# Edits to a minibinder against a Microbacterium YdhG-like domain-containing protein

The target was a YdhG-like domain-containing protein from Microbacterium.

Target sequence: MKPTGADPDEYLAAVTPAVRQRDAHALSRLMTRITGEEPAMWGSIVGFGSYHYRYPTGTEGDAPVASFAPRKTAITLYLPDGVEAHAEELAALGPHTTGAGCLYLKNLDDVDTAVLEEIVRASVRTVTATDFGTPAGDGSGRR

Starting binder sequence: MKFEEFKKFVKEEIGGPIDEKPFEELARKYYEILKNEKLTLEDINKVLDLNEEESKKAKKPPEYEKWMQKFLPIMMIIMAKKLENQ

Here is the predicted structure of the unmutated complex.
């Protein structure tokens, strides 16, 4: 799962502005703690762990269990199980915006970090469930 | 890969009304970024920017947002597979 070989420590050290960099480091620590995995770069995405996917057409491979990307105006957290799965927690989180499978945070000081941790933990549990990423053609709970 | 093949892949993986204008237009935007065999860092950033921009649009057709939620993971999988092969 190490697609580019870039060093996550060097990437995070170069993040600007300072609030984005601070928050990127905080998210890296949070996701390391939740997944038990070290960060790895997927281009500009900081990813943690891997899960296997298999689609009905036979497409398969690995993707990060948890991931984020520091962006120009916010940090993007990627939720492979979708934002709707976290609607209740998002309502309690504090200032944020969402997109399709994405949570955007401008400043972690503005949000309830315990709620944020709940969102990431719930997403990781869903993504690491035995049937995530294998929607059909598997008898082990996916067929 | 040609655009019609990309559309067929997306339709088979996540369904949706891929031939309807707003869905097809989004699929084409992603396709134009991802159609080459090699994936650059700039391409990855363009995919992330595109997802953010489309997610912010105030007026969206019915079912578009649910479809987009399935679409991004598929794009991340395509990107991961391309990076794995280079």
């Amino acid at each position: 799962m190490k697609p580019t070989g870039a060093d996550p420590d060097e990437y995070l050290a170069a993040v600007t502005p300072a609030v984005r960099q601070r928050d990127a480091h905080a998210l890296s620590r949070l996701m390391t703690r939740i997944t038990g995995e070290e960060p790895a770069m997927w281009g500009s995405i900081v990813g943690f762990g891997s899960y296997h996917y298999r689609y009905p057409t036979g497409t398969e491979g690995d993707a990060p269990v948890a991931s984020f990307a520091p962006r120009k105006t916010a940090i993007t957290l990627y939720l492979p199980d979708g934002v709707e799965a976290h609607a209740e927690e998002l309502a309690a989180l504090g200032p944020h915006t969402t997109g399709a499978g994405c949570l955007y945070l401008k400043n972690l000081d503005d949000v309830d970090t315990a709620v944020l941790e709940e969102i990431v933990r719930a997403s990781v549990r869903t993504v690491t469930a035995t049937d995530f990423g294998t929607p059909a053609g598997d008898g082990s709970g996916r067929r | 890969m040609k655009f019609e093949e990309f559309k067929k892949f997306v339709k088979e993986e996540i369904g949706g009304p891929i031939d309807e204008k707003p869905f097809e237009e989004l699929a084409r935007k992603y396709y134009e970024i991802l159609k080459n065999e090699k994936l650059t860092l700039e391409d990855i950033n363009k995919v992330l920017d595109l997802n953010e921009e489309e997610s912010k649009k105030a007026k969206k057709p019915p079912e578009y947002e649910k479809w987009m939620q399935k679409f991004l993971p598929i794009m991340m999988i395509i990107m991961a597979k391309k990076l794995e092969n280079q």

All structures and binding outcomes described here were computed rather than measured.

## P73H

The first variant put histidine in place of binder Pro73, a helix 4 residue with no steady target contact. It was flagged as probably binding more tightly than the starting design. His73 hydrogen-bonded to target Tyr51 and Tyr55 and packed against Tyr53, and removing proline may also have steadied the helix. This variant became the template, the running best on which further edits were made.

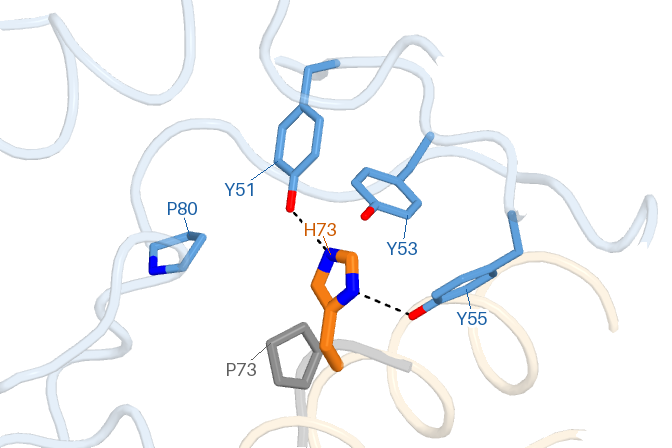
P73H is shown with the old side chain gray, the new one orange, and target Tyr51, Tyr53, Tyr55 and Pro80 blue. These views use one predicted model apiece and draw its polar contacts as dashes; some don't hold up in repeat predictions, and the text doesn't count them.

## L83H

Binder Leu83, in helix 4, rested against target Thr4. With histidine there, predicted affinity held about steady, and the template was kept. His83 also met Thr4, suggesting that this contact did not require an aliphatic side chain.

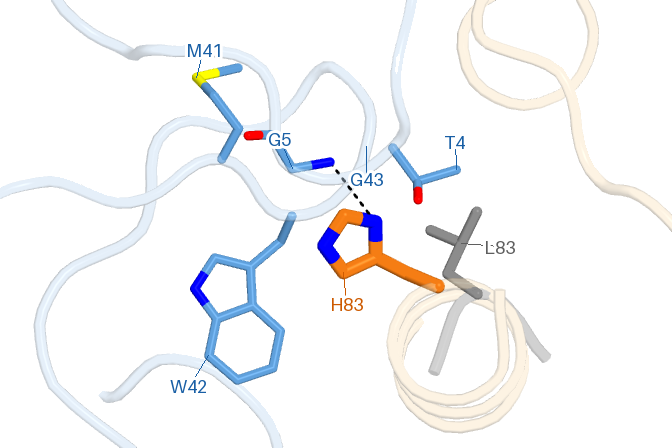
L83H is shown near target Thr4, Trp42 and Gly43.

## L41F

Phenylalanine replaced binder Leu41, which lay in helix 3 against target Gly43 and Ser44. The template was predicted to remain the better binder. Phe41 kept only Gly43, and binder Glu52 lost its salt bridge to target Arg71, so the ring may have displaced the helix.

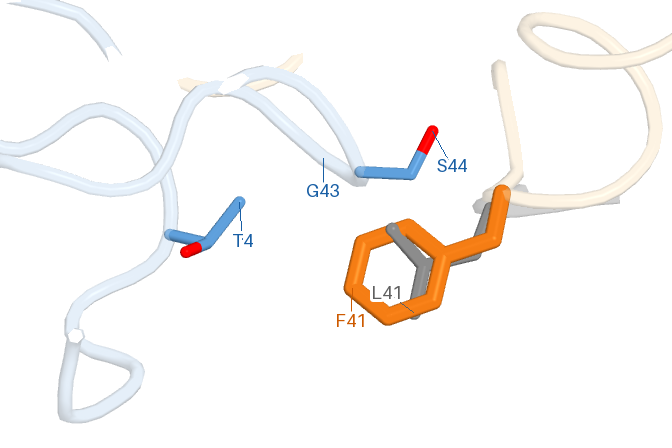
L41F is shown with target Thr4, Gly43 and Ser44.

## I44M

Binder Ile44, in helix 3, touched target Gly43. Under I44M, computed affinity was essentially unchanged, and the template stood. Met44 also reached target Ser44 and Ile45, but hydrogen bonds lost from binder His73 and Lys81 may have offset this.

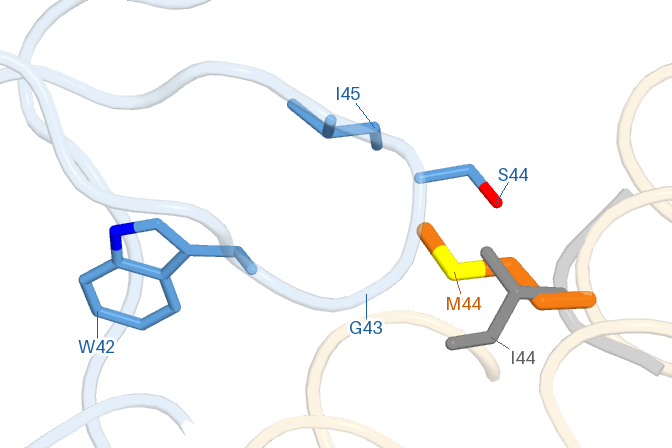
I44M is shown beside target Gly43, Ser44 and Ile45.

## I77L

Binder Ile77, in helix 4, packed against target Tyr55. In the I77L variant, the modelled interaction was largely unaffected, and isoleucine stayed. Leu77 met both Tyr53 and Tyr55 of the target, and apparently either hydrophobic isomer suited these rings.

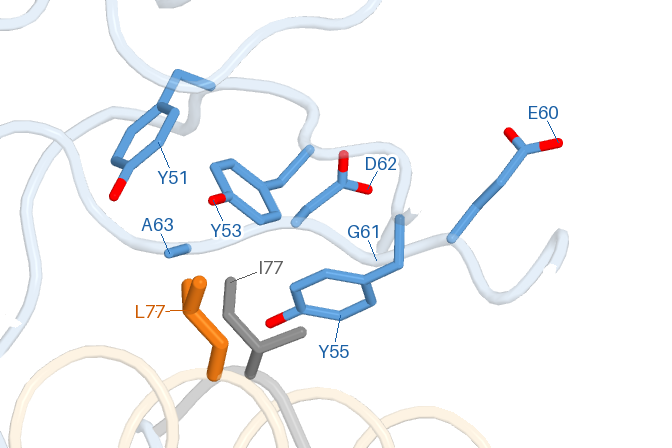
I77L is shown near target Tyr51, Tyr53 and Tyr55.

## L48F

Binder Leu48, in helix 3, contacted target Ile45 and Arg71. Phenylalanine here was flagged as probably binding more loosely than the template and was dropped. Phe48 kept Ile45 but exchanged Arg71 for target Tyr78, perhaps because a rigid ring fitted less well beside the arginine.

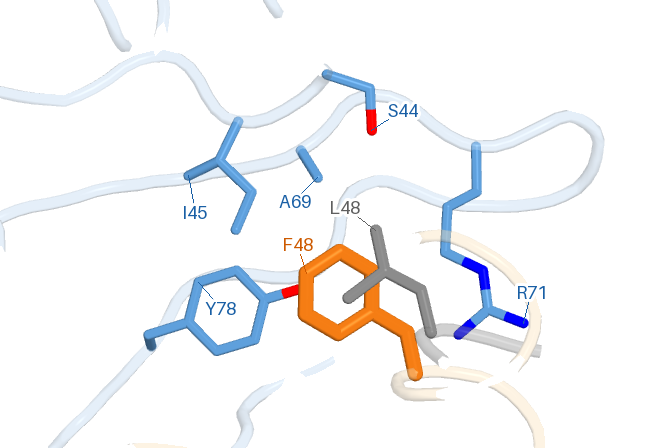
L48F is shown with target Ile45, Arg71 and Tyr78.

## I74L

Binder Ile74, in helix 4, lay against target Tyr55 and hydrogen-bonded to it through its own backbone. When the binder carried leucine instead, predicted affinity rose, and I74L entered the template. The contacts were unchanged and did not explain the gain; leucine's greater preference for helices may have contributed.

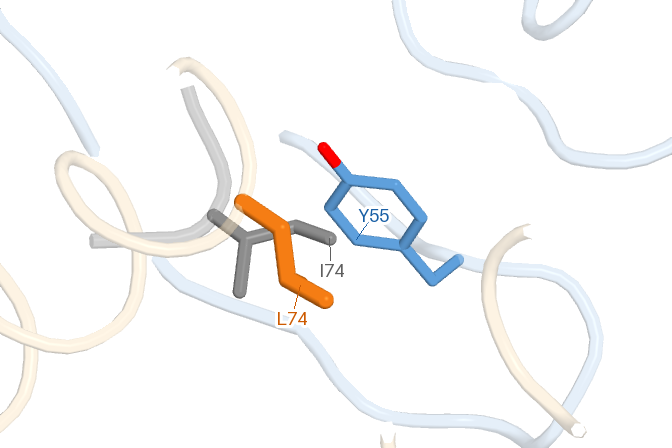
I74L is shown beside target Tyr55.

## D49G

Glycine replaced binder Asp49, which formed a salt bridge from helix 3 to target Arg71. The template was predicted to remain by far the better binder. The variant could not be placed reliably on the target. Both the lost charge pair and glycine's tendency to loosen helices were plausible causes.

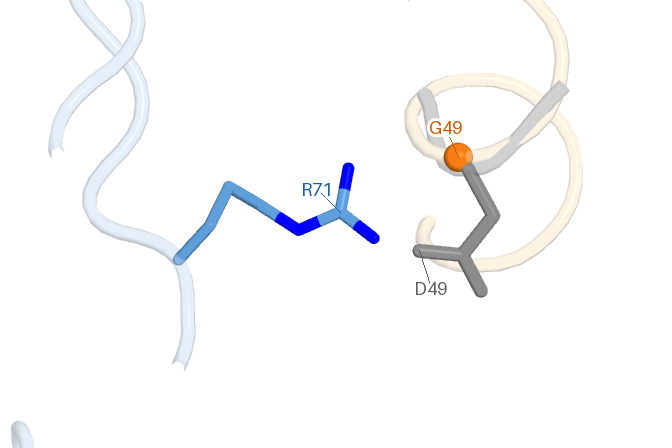
D49G is shown with target Arg71.

## H73M

Binder His73 hydrogen-bonded to target Tyr51 and Tyr55 and leaned on Tyr53. Under H73M, predicted affinity stayed about level, and histidine was retained. Met73 kept the Tyr53 contact without the hydrogen bonds, suggesting that filling this space mattered more, although new contacts from binder Gln69 may have compensated.

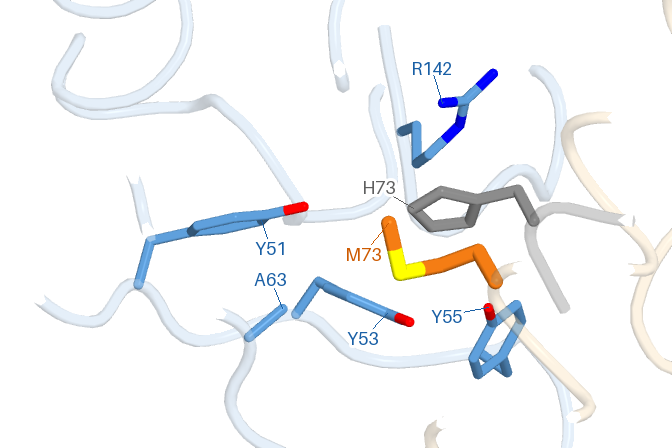
H73M is shown among target Tyr51, Tyr53 and Tyr55.

## A80F

Binder Ala80, in helix 4, touched only target Trp42. In the A80F variant, the modelled interaction was strongly favoured, and the edit joined the template. Phe80 reached target Trp42, Ile45, Ala63 and Pro64. Its ring probably filled a hydrophobic hollow that alanine's methyl group had left mostly empty.

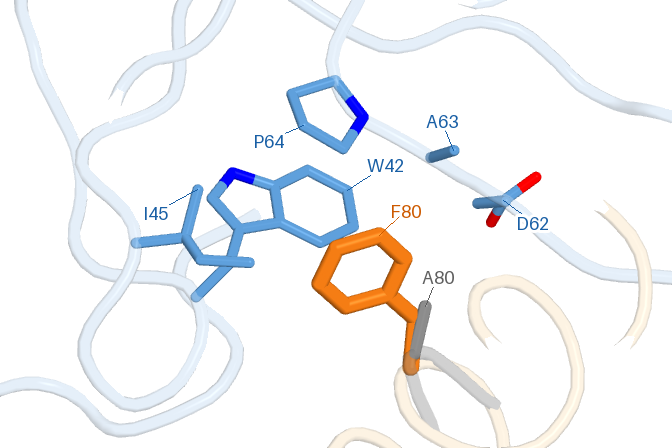
A80F is shown with target Trp42, Ile45, Ala63 and Pro64.

## L72F

Binder Leu72, in helix 4, sat against target Ala100. The phenylalanine variant was predicted to bind much like the template and was not adopted. Phe72 added target Tyr78 and Cys102, but binder Leu48 lost its contact with that tyrosine, so packing may merely have been redistributed.

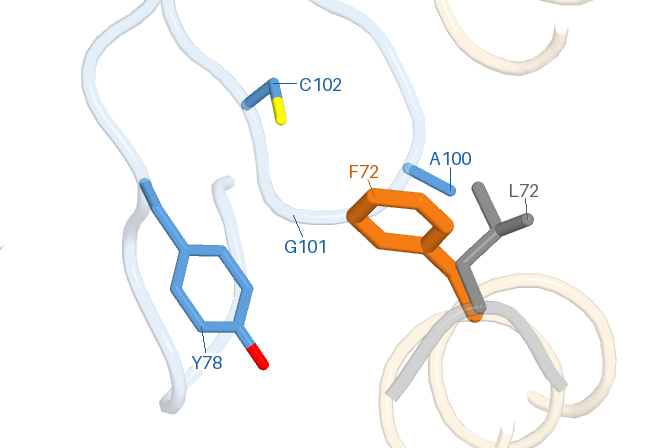
L72F is shown near target Tyr78, Ala100 and Cys102.

## H73N

Asparagine replaced binder His73, which by then engaged target Pro80 as well as Tyr51, Tyr53 and Tyr55. With this edit, predicted affinity fell sharply, and histidine stayed. Asn73 only grazed Tyr55 and Pro80. Since methionine had been tolerated, the position seemed to need reach and packing surface more than polarity.

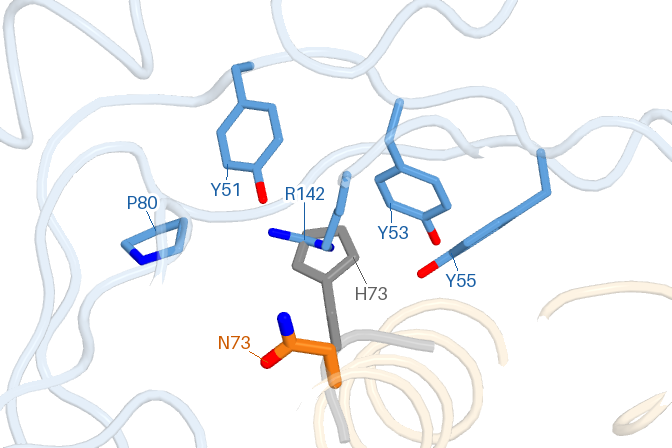
H73N is shown with target Tyr51, Tyr53, Tyr55 and Pro80.

## L74I

Binder Leu74, which packed against target Tyr55 and made a backbone hydrogen bond to it, was returned to isoleucine. The template was computed to bind better and was kept. Ile74 retained the packing but here lacked the hydrogen bond, and binder Glu13 and Ile14 lost contacts nearby. Branching at the β-carbon may have disturbed the local fit.

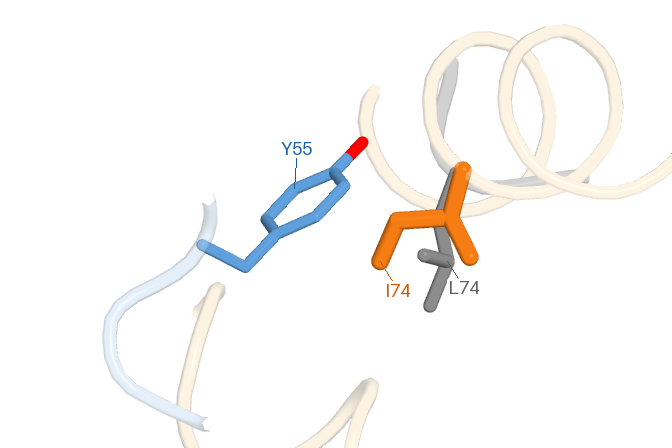
L74I is shown beside target Tyr55.

## L74F

Binder Leu74, with the same contacts to target Tyr55, was next changed to phenylalanine. Under this edit, expected affinity held roughly steady, and leucine remained. Phe74 lost the hydrogen bond but touched target Thr59 as well as Tyr55, possibly an even trade.

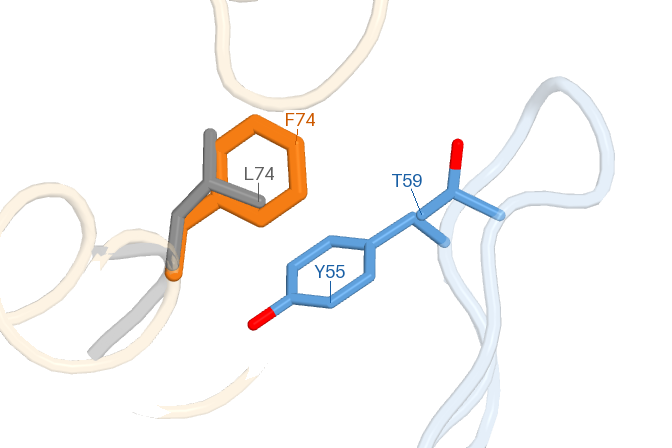
L74F is shown with target Tyr55 and Thr59.

## E13K

Binder Glu13, in helix 1, lay against target Tyr55 and Thr57 and hydrogen-bonded to Thr57 and Thr59. In the E13K variant, the predicted interaction was disfavoured, and the edit was discarded. Lys13 kept the hydrogen bonds, so local contacts explained little. The charge reversal may have acted indirectly, as binder Glu52 lost its salt bridge to target Arg71.

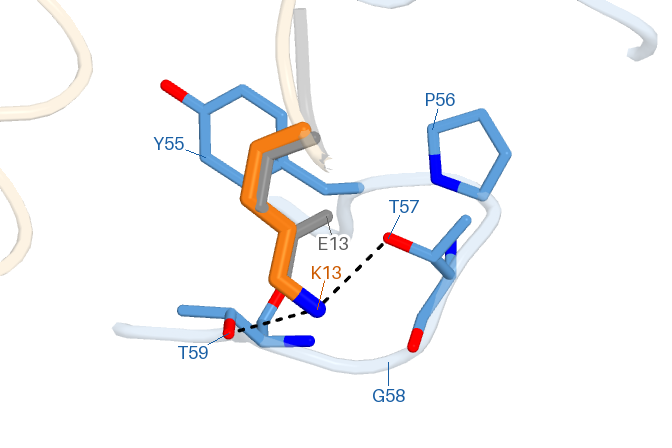
E13K is shown near target Tyr55, Thr57 and Thr59.

## I44Q

In this template, binder Ile44 only brushed target Ser44. The glutamine variant was flagged as a probable looser binder and set aside. Gln44 made scant contact with target Gly43 and Ser44, while binder Leu41 and Leu48 lost contacts. Given the tolerance for methionine, a hydrophobic residue here may have helped to seat helix 3.

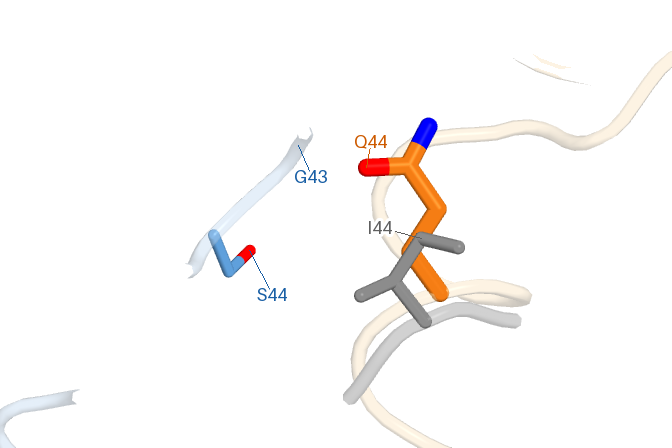
I44Q is shown beside target Gly43 and Ser44.

## E84R

Binder Glu84, in helix 4, lay close to the likewise negative target Asp62. When the binder carried arginine there, computed affinity fell, so glutamate was kept. Arg84 formed a salt bridge with Asp62, which would ordinarily help. Binder Lys59 lost a hydrogen bond to target Thr98, but the contacts gave no clear explanation.

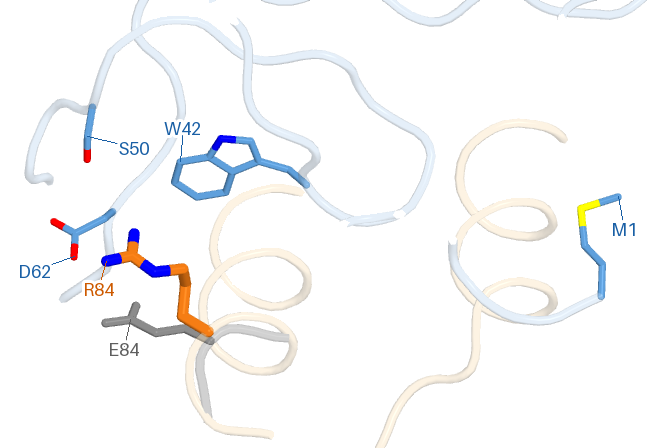
E84R is shown with target Trp42, Ser50 and Asp62.

## K81R

Arginine replaced binder Lys81, which hydrogen-bonded from helix 4 to the backbone of target Glu60. The template was predicted to remain the stronger binder. Arg81 preserved that bond, leaving no local explanation, although hydrogen bonds lost from binder Asn51 and Lys59 may have mattered.

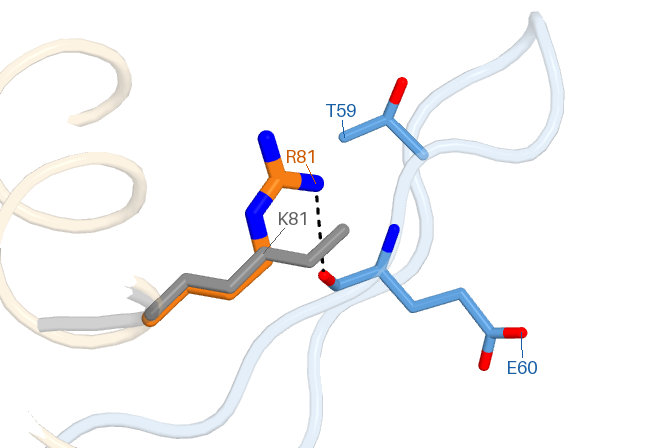
K81R is shown near target Thr59 and Glu60.

## L74V

Valine replaced binder Leu74, still packed against and hydrogen-bonded to target Tyr55. Under L74V, predicted affinity went down, and the template stood. Val74 touched Tyr55 without the backbone hydrogen bond, and binder Ile14 lost contact with that ring. The resemblance to isoleucine suggested again that β-branching suited this position poorly.

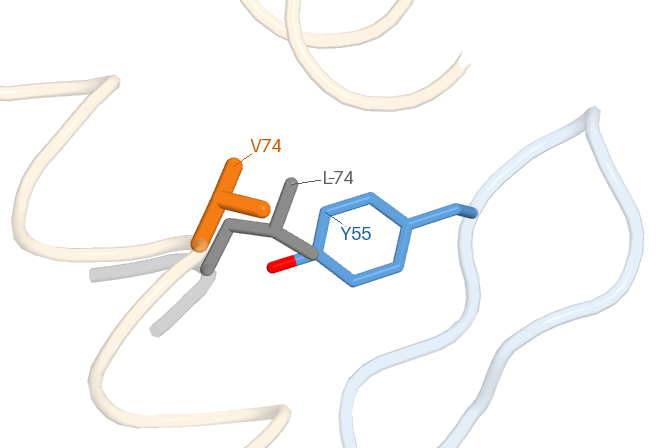
L74V is shown beside target Tyr55.

## The design carrying P73H, I74L and A80F

The best design combined P73H, I74L and A80F, all in helix 4, and was predicted to bind far better than the starting design, with a confidently modelled interface.

Final binder sequence: MKFEEFKKFVKEEIGGPIDEKPFEELARKYYEILKNEKLTLEDINKVLDLNEEESKKAKKPPEYEKWMQKFLHLMMIIMFKKLENQ

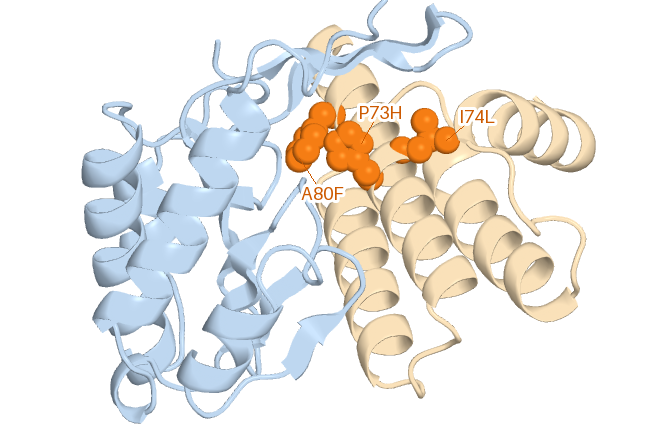
The final complex is shown with the target pale blue, the binder pale orange, and the side chains from P73H, I74L and A80F as orange spheres.

On binder helix 4, the predictions favoured a large hydrophobic ring at position 80, facing target Trp42, Ile45, Ala63 and Pro64. Position 73 did best with a side chain able to reach target Tyr53, either histidine or methionine. Position 74 favoured leucine or phenylalanine against target Tyr55, while positions 72, 77 and 83 tolerated the alternatives tried.

On binder helix 3, they favoured aspartate at 49 paired with target Arg71, leucines at 41 and 48, and a hydrophobic residue at 44. On helix 1, they preferred glutamate to lysine at 13, beside target Thr57 and Thr59.

The predictions argued most strongly against glycine at binder position 49 and asparagine at 73. They also disfavoured β-branched residues at 74, phenylalanine at 41 or 48, glutamine at 44, and arginine at 81 or 84. Added bulk appeared to pay only where the target offered space to fill, and a new salt bridge did not guarantee better predicted binding.